# Side-chain replacements in a minibinder against the exosporium leader peptide

Target, exosporium leader peptide: MGTFIDGRTSQNASTANSIAIPITVLNTPQLFGQIGLITLGITGTPRVLLKGTLSVQLPLTLVGITITIVRGTLPTDPIVYSATSTFSLSLLAPQVITFSADDFNPPITSQLVYTAFVSSNALGTIRVGPESFDGILVGD

Starting minibinder: NQGMYDNPKFRKEFKEMYKKFRRDFKEEVEELGLTSEKEIKKLYAEFMKDFLKEMEEFVKKFQ

Folding the sequences together gives this model.
Amino acid sequence: MGTFIDGRTSQNASTANSIAIPITVLNTPQLFGQIGLITLGITGTPRVLLKGTLSVQLPLTLVGITITIVRGTLPTDPIVYSATSTFSLSLLAPQVITFSADDFNPPITSQLVYTAFVSSNALGTIRVGPESFDGILVGD
Amino acid sequence: NQGMYDNPKFRKEFKEMYKKFRRDFKEEVEELGLTSEKEIKKLYAEFMKDFLKEMEEFVKKFQ
């Protein structure tokens, strides 16, 4: 497979309804996770394996939830993952979204920062947990 | 840029607001004896409409 270089986790909640954080601005990225992977000792072609979980209580409307991961800190930094999950109609229970992404051969700096954002097209979306964002840097 | 959402006071107070919303909704469903998904969803939409106004006022306190 390759050589493990570094692993980082950003965990906000392990169980449902253990947090409550509103998404207050429509279609606007809200940070929910950020990690910094140290690149010291990397050899060969770098690869970053990313994963996480986001859980939301939804209003009773057609809702699109977009998760975006950037290499960097700002929503305008290079996007390495973007996906929209749609929830038709009336889901009363919190919805759990799991995701995974890869960043192959990123430019090597002393630290590789990845930031996870969420946006919603519906007011009343509330992050309720579980919620985490993780990454592993591998060299060859 | 995530300052408000990382504020411990914001998180604690909003969580209490959300817990109250959930409790009040559950109690109203039980009090009205609602068993159909359609009726429960209609009530939830009404509760959420009021909660959104409450959320808006809450957020202003931290801006």
């Amino acid at each position: 497979m390759g050589t493990f270089i570094d692993g980082r986790t950003s965990q906000n909640a392990s169980t449902a309804n253990s947090i409550a954080i509103p998404i207050t601005v429509l279609n606007t990225p809200q940070l929910f996770g950020q990690i910094g992977l140290i690149t010291l000792g990397i050899t060969g072609t770098p690869r970053v394996l990313l994963k996480g979980t986001l859980s939301v209580q939804l209003p009773l409307t057609l809702v699109g939830i977009t998760i975006t991961i950037v290499r960097g800190t700002l929503p305008t930094d290079p996007i390495v993952y973007s996906a929209t999950s749609t929830f038709s109609l009336s889901l009363l229970a919190p919805q759990v979204i799991t995701f995974s992404a890869d960043d192959f051969n990123p430019p090597i700096t002393s630290q590789l920062v990845y930031t996870a954002f969420v946006s919603s097209n519906a007011l009343g979306t509330i992050r309720v947990g579980p919620e985490s964002f993780d990454g592993i840097l591998v060299g060859d | 840029n995530q300052g408000m959402y990382d504020n411990p006071k914001f998180r604690k107070e909003f969580k209490e607001m959300y817990k109250k919303f959930r409790r009040d909704f559950k109690e109203e469903v039980e009090e009205l004896g609602l068993t159909s998904e359609k009726e429960i969803k209609k009530l939830y939409a009404e509760f959420m409409k009021d909660f959104l106004k409450e959320m808006e006022e809450f957020v202003k306190k931290f801006q």

All structures, and every gain or loss in binding described here, are computed rather than measured.

## Q2L/I40F/K41M

In the starting binder, Gln2 rests against target Leu31 and Ile40 grazes target Leu92. Lys41 lies on target Leu60 and Ser90, hydrogen bonding to the Ser90 backbone.

The model indicates greatly impaired binding for this candidate, with no reliable placement on the target. Methionine cannot reproduce the lysine's hydrogen bond, but any of the three replacements could be responsible.

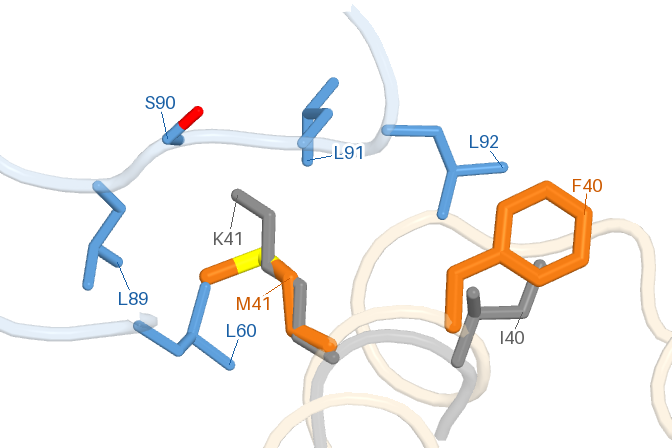
K41M and I40F near target Leu60 and Leu89 to Leu92, with old side chains in gray, new ones in orange and target residues in blue. These views use one predicted model apiece and draw its polar contacts as dashes; a bond that most other predictions lack is treated as absent in the text.

## R11Q/K15T/K41G

Binder Arg11, in helix 2, brushes target Ala20 and Ile21. Binder Lys15 contacts target Ser18 and Ala20 and hydrogen bonds to the Ser18 backbone, while Lys41 forms its bond at Ser90.

The predicted result is much poorer binding, and no dependable complex emerges. Shortening both lysines may remove backbone anchors at two separate target loops.

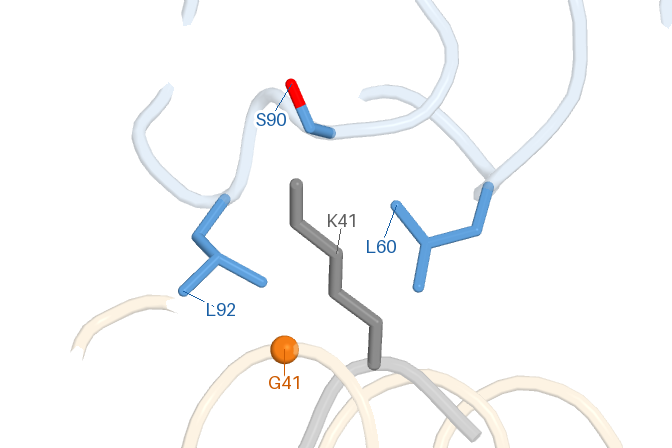
K41G beside target Leu60, Ser90 and Leu92.

## Y5V/K41Q

Binder Tyr5, in helix 1, hydrogen bonds to target Thr24 and lies against both Thr24 and Gln30. Binder Lys41, in helix 3, spans target Leu60 and Ser90.

Relative to the starting design, this candidate is predicted to bind far better, and it becomes the current lead. Val5 gives up Thr24 but keeps target Gln30, which binder Gln2 now also touches. Gln41 preserves the lysine's contacts, including the hydrogen bond, and adds target Leu92. A compact valine may let helix 1 settle closer, and a neutral amide may suit the leucine-rich loops better than a charge. The two contributions cannot be separated.

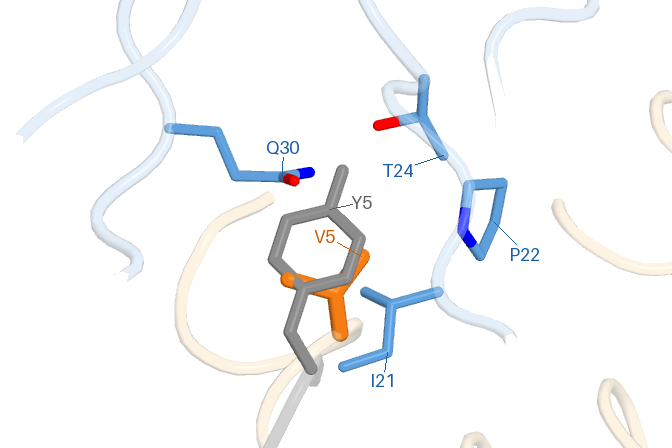
Y5V beside target Ile21, Pro22, Thr24 and Gln30.

## F14W/Y18W

These binder aromatics sit one turn apart on helix 2. Phe14 covers target Ala20, Pro22 and Ile126, and Tyr18 covers Ala20, Gln57, Ile126 and Val128.

Predicted binding falls sharply, and the binder finds no convincing position. Two bulky indole rings may overfill a surface already well matched by smaller rings.

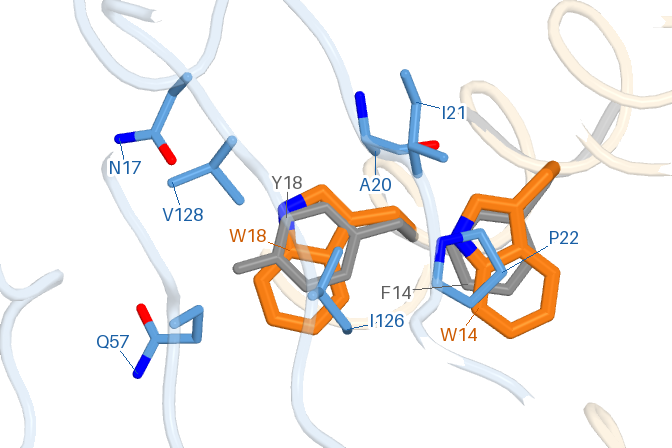
F14W and Y18W against target Ala20, Pro22, Gln57, Ile126, Val128 and nearby residues.

## K15Q/R22E/Y44F

In the current lead, Lys15 bonds to the target Ser18 backbone and contacts Ile19 and Ala20, while Arg22 touches target Asn17. Binder Tyr44 lies on target Leu60 and Leu92 and hydrogen bonds to Gln57 and the Leu58 backbone.

Modelled binding is severely impaired, leaving no trustworthy pose. Phenylalanine lacks the hydroxyl behind those two bonds, a plausible cause, although the changes in length and charge on helix 2 may also matter.

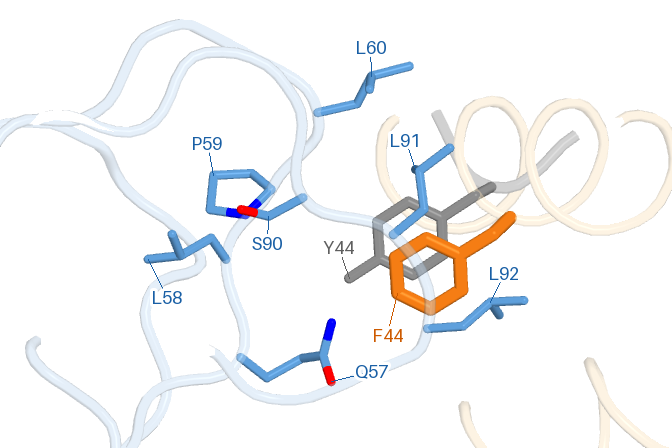
Y44F beside target Gln57 to Leu60 and Ser90 to Leu92.

## F14P/M48W

Binder Phe14 occupies the patch formed by target Ala20, Pro22 and Ile126. Binder Met48 rests on target Pro59.

The prediction is for much poorer binding, without a well-defined complex. Proline removes the ring and tends to break a helix, and tryptophan may be too bulky where a flexible methionine fits.

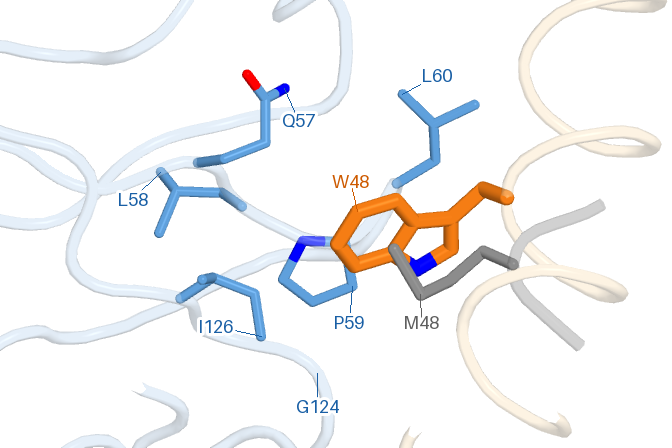
M48W near target Gln57 to Leu60, Gly124 and Ile126.

## F10W/E37Y/L52R

Binder Phe10 lies against target Pro22. On helix 3, Glu37 only skims target Ser90, and Leu52 meets target Leu123.

Compared with the current lead, this candidate is expected to bind far worse, and its placement is uncertain. A larger ring at Pro22 or a charge facing Leu123 could each disturb nonpolar packing, and an effect of Tyr37 cannot be excluded.

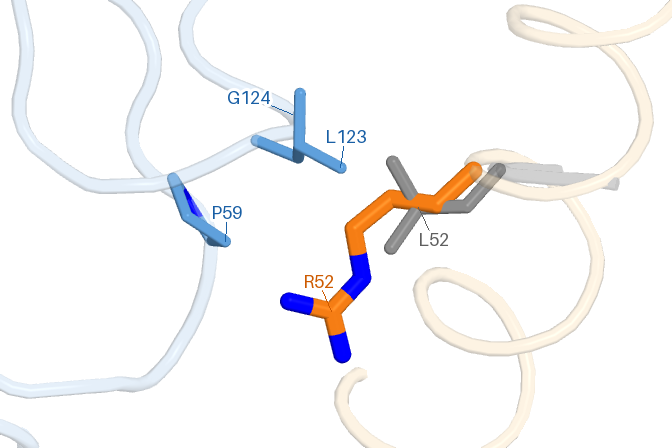
L52R near target Pro59, Leu123 and Gly124.

## F10Q/L52Y

This candidate alters the binder's Phe10 contact with target Pro22 and its Leu52 contact with target Leu123.

Computed binding drops steeply, and the model cannot settle on a pose. Aromatic rings stack well on proline, an interaction that glutamine would forfeit. Tyrosine may also be an awkward fit in place of leucine.

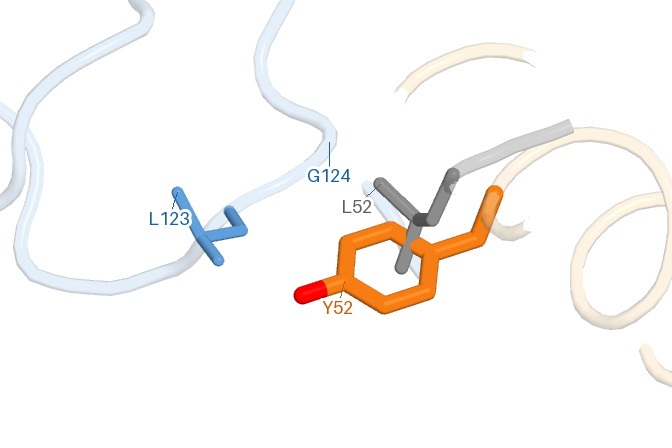
L52Y beside target Leu123 and Gly124.

## A45L

Binder Ala45, on helix 3, only just reaches target Leu60.

The model reports improved binding, and A45L is carried into the current lead. Leu45 packs against target Leu60, Thr61 and Leu89. Binder Gln41 and Tyr44 also gain Leu89, and Ile40 gains target Leu91, while the Tyr44 contact with Leu60 and the Leu52 contact with Leu123 disappear. The larger nonpolar side chain probably fills space between two target loops that alanine leaves empty.

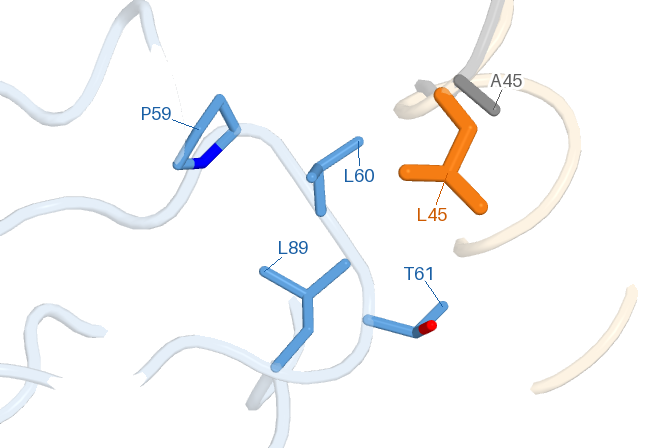
A45L beside target Pro59, Leu60, Thr61 and Leu89.

## E37L

In the current lead, binder Glu37 lies against target Leu91.

The predicted outcome is poorer binding. Leu37 makes only a glancing contact with target Leu92. Binder Ile40 loses Leu91, Gln41 loses Leu89 and Lys15 loses Ile19. Although the neighboring target surface is nonpolar, leucine here appears to shift the fit rather than extend it.

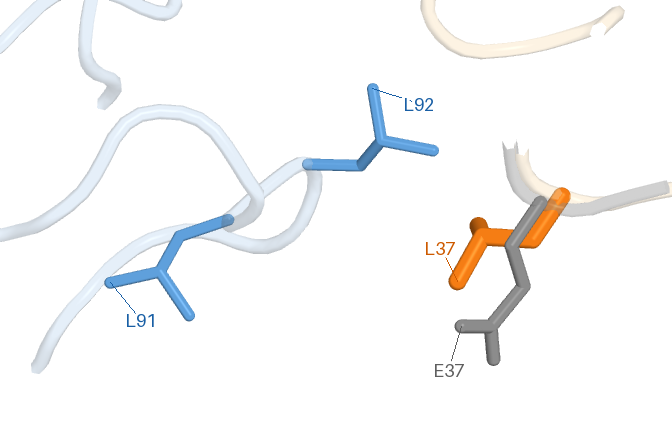
E37L near target Leu91 and Leu92.

## Q41R/V59T

Binder Gln41 now sits on target Leu89, and binder Val59 is at the fringe of target Thr24.

Against the current lead, this candidate is predicted to bind worse. Thr59 remains marginal. Arg41 turns to target Leu60, as does binder Tyr44, so that positions 41, 44 and 45 all lose Leu89, and Ile40 loses Leu91. The long, charged arginine may displace that loop, though its effect is not isolated.

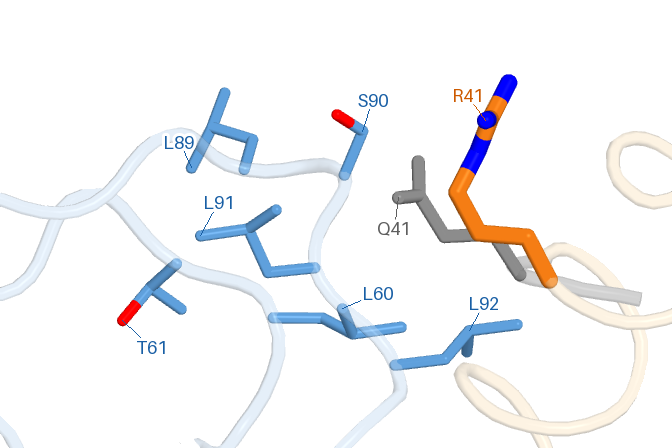
Q41R among target Leu60, Thr61 and Leu89 to Leu92.

## F14Y/F51R

Binder Phe14 contacts target Ala20, Pro22 and Ile126, and binder Phe51 lightly touches the same isoleucine.

Predicted binding declines heavily, with no credible docked arrangement. Both replacements bring polar groups to a nonpolar patch, and losing Phe51 might also loosen the binder's own core.

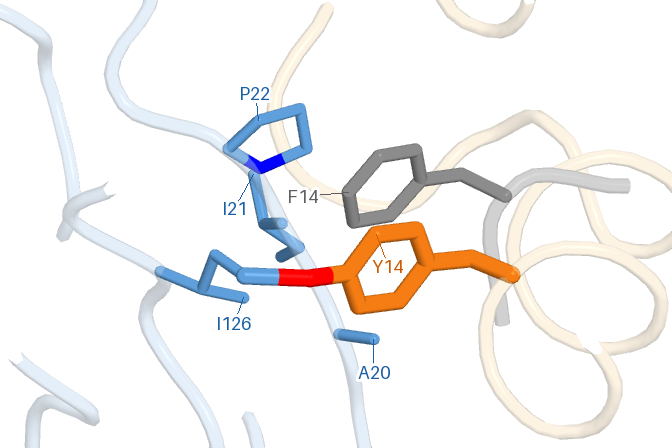
F14Y beside target Ala20, Ile21, Pro22 and Ile126.

## F10M

Binder Phe10, in helix 2, has target Pro22 as its packing partner.

Modelling gives greatly impaired binding. Met10 holds no consistent contact with the target, and binder Met4 and Lys15 lose target Thr24 and Ile19, respectively. Gains elsewhere, including a hydrogen bond from binder Tyr18 to target Gln57, do not compensate. Nonpolar character alone seems insufficient, and the flat ring is probably needed.

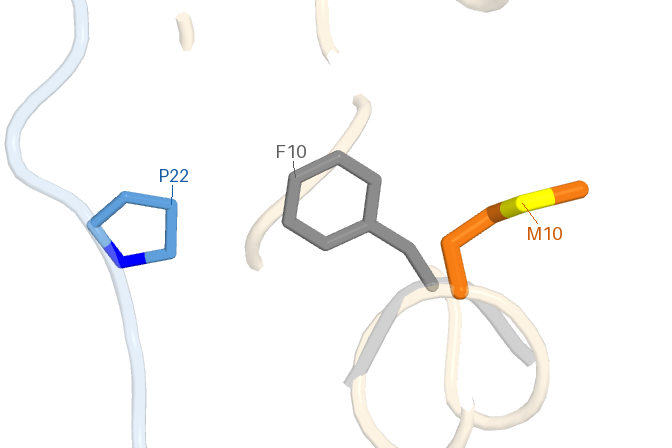
F10M beside target Pro22.

## F10Y

This replacement adds a hydroxyl to the binder ring that rests on target Pro22.

The computed result is much poorer binding. Tyr10 still contacts Pro22 and binder Val59 gains target Thr24, but binder Met4, Lys15 and Ile40 lose Thr24, Ile19 and Leu91, respectively. These shifts do not clearly explain so large a penalty. Together with F10M, the result suggests that the site needs both the shape of phenylalanine and its nonpolar tip.

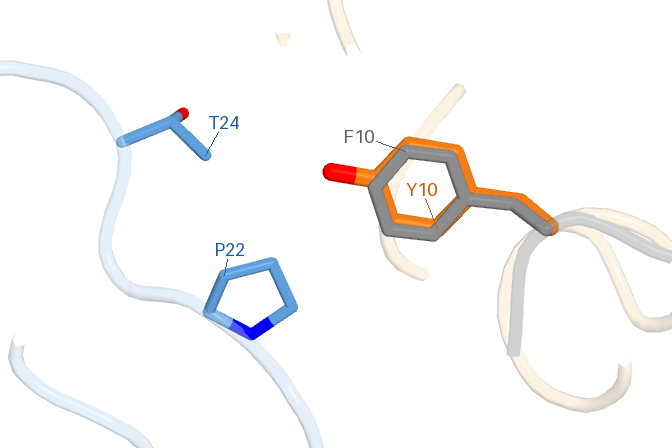
F10Y beside target Pro22 and Thr24.

## E37K/I40K/F47M

All three positions lie on helix 3 of the binder. Glu37 and Ile40 touch target Leu91, whereas Phe47 has no persistent target contact.

Relative to the current lead, this candidate is predicted to bind better, and all three replacements are retained. Lys40 stays on Leu91, presumably through its aliphatic stem, while neither Lys37 nor Met47 engages the target consistently. The contacts do not explain the gain. Added positive charge or altered packing within the binder might contribute.

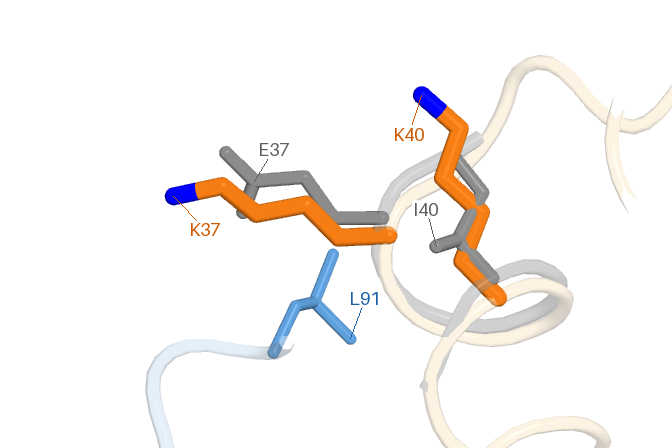
I40K and E37K near target Leu91.

## V5A/F14L

Binder Val5 contacts target Ile21 and Gln30, and binder Phe14 covers target Ala20, Pro22 and Ile126.

Binding is predicted to fall substantially, and no reliable complex forms in the model. Both replacements shrink nonpolar side chains, which may leave gaps on either side of the target's Ile21 and Pro22.

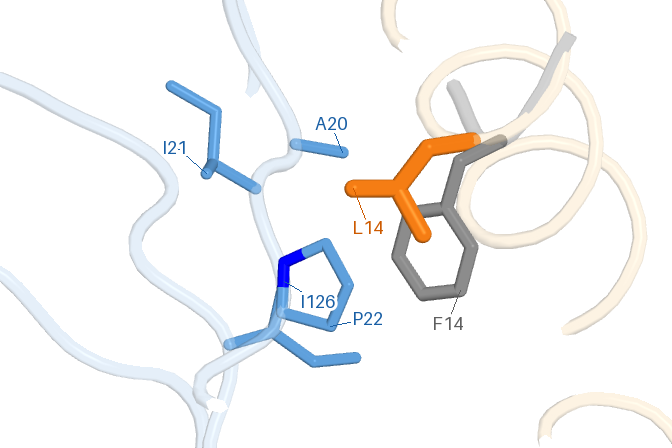
F14L, laid onto the current lead's pose, beside target Ala20, Ile21, Pro22 and Ile126.

## R11A/Y18I

Binder Arg11 rests on target Ile21, close to the like-charged target Arg127. Binder Tyr18 contacts target Ala20, Gln57, Ile126 and Val128 and hydrogen bonds to Gln57.

The model points to severely impaired binding, with the binder's position unresolved. Isoleucine offers neither the broad ring nor the hydroxyl of tyrosine, and alanine is probably too short to cover Ile21. These losses may outweigh any relief of charge repulsion.

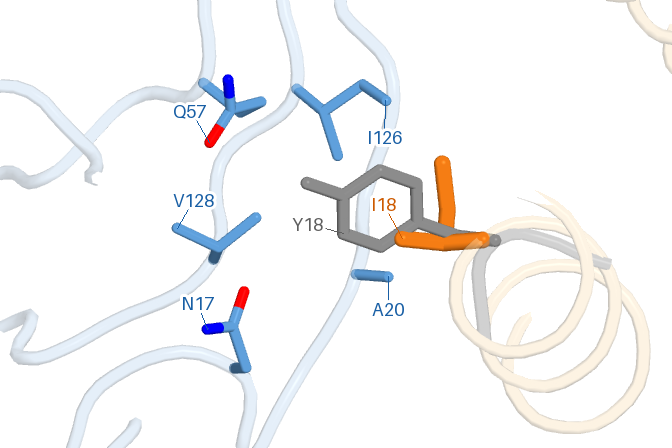
Y18I, laid onto the current lead's pose, near target Asn17, Ala20, Gln57, Ile126 and Val128.

## Y44G

Binder Tyr44 hydrogen bonds to target Gln57 and the Leu58 backbone, and its ring lies among target Leu89, Leu91 and Leu92.

The prediction is far poorer binding. Gly44 retains only a faint contact with Leu91, while binder Gln41 loses target Leu89 and Leu45 loses target Thr61. This single replacement suggests that Tyr44 anchors helix 3 through combined polar and nonpolar contacts, although glycine may also weaken the helix itself.

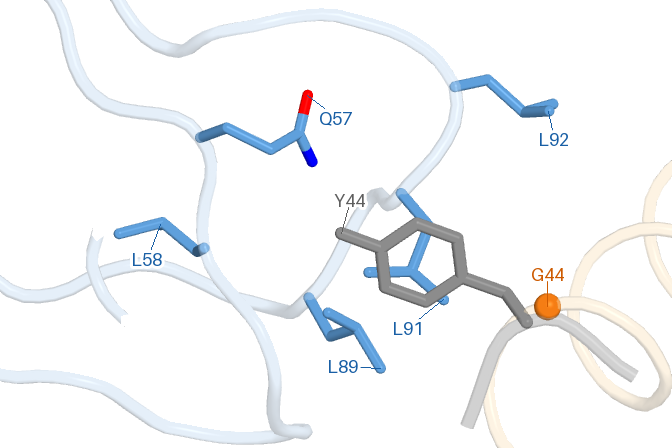
Y44G beside target Gln57, Leu58, Leu89, Leu91 and Leu92.

## R11F/F25Y/K40E

Binder Arg11 lies on target Ile21 near Arg127. Binder Phe25 and Lys40 contact target Leu92 and Leu91, respectively.

This candidate is expected to bind far worse than the current lead. Phe11 keeps Ile21 and removes the like-charge pairing, but Tyr25 and Glu40 only graze Leu92. Binder Asn1 loses target Val25, and Gln2 loses both its packing and its backbone hydrogen bond at target Leu31. Loosening at both ends of the interface may account for the decline, which cannot be assigned to one replacement.

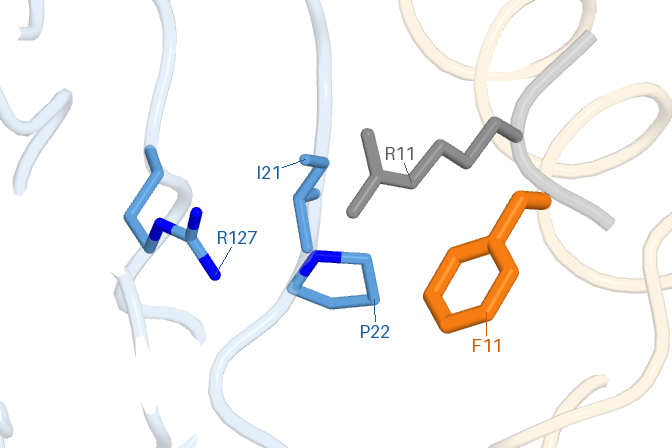
R11F near target Ile21, Pro22 and Arg127.

## The resulting design

The best design overall carries Y5V/E37K/I40K/K41Q/A45L/F47M. It is predicted to bind far better than the starting minibinder, and its interface is modelled with confidence.

Final minibinder: NQGMVDNPKFRKEFKEMYKKFRRDFKEEVEELGLTSKKEKQKLYLEMMKDFLKEMEEFVKKFQ

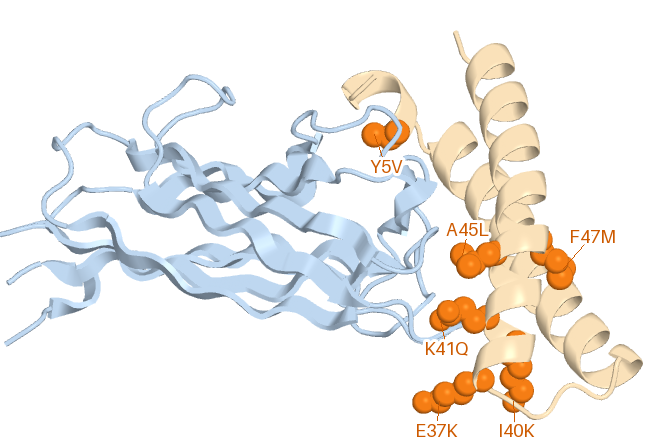
The whole final complex, with the target in pale blue, the binder in pale orange and side chains that differ from the start as orange spheres.

## What the predictions favor for this target

On binder helix 2, the predictions favor phenylalanine at position 10, against target Pro22, where both methionine and tyrosine are costly on their own. They also favor keeping Phe14 and Tyr18 over the target's Ala20 and Ile126 patch, and Lys15 at the Ser18 backbone, although these positions are tested only in combinations.

On helix 3, Tyr44 supplies hydrogen bonds to target Gln57 and Leu58 and a ring for the Leu89 to Leu92 loop. Position 45 benefits from a leucine that reaches target Leu60, Thr61 and Leu89. The preferred combinations have neutral Gln41, lysines at 37 and 40, Met47, and the original Met48 and Leu52 near target Pro59 and Gly124. On helix 1, they pair a compact Val5 at target Ile21 and Gln30 with Gln2 at Leu31.

The predictions argue against resizing the central aromatics, adding polar groups at their nonpolar contacts, or stripping away side chains that bond to the target backbone. Extra nonpolar bulk is favored where it appears to fill a gap, as at position 45, but leucine at the peripheral position 37 is best avoided.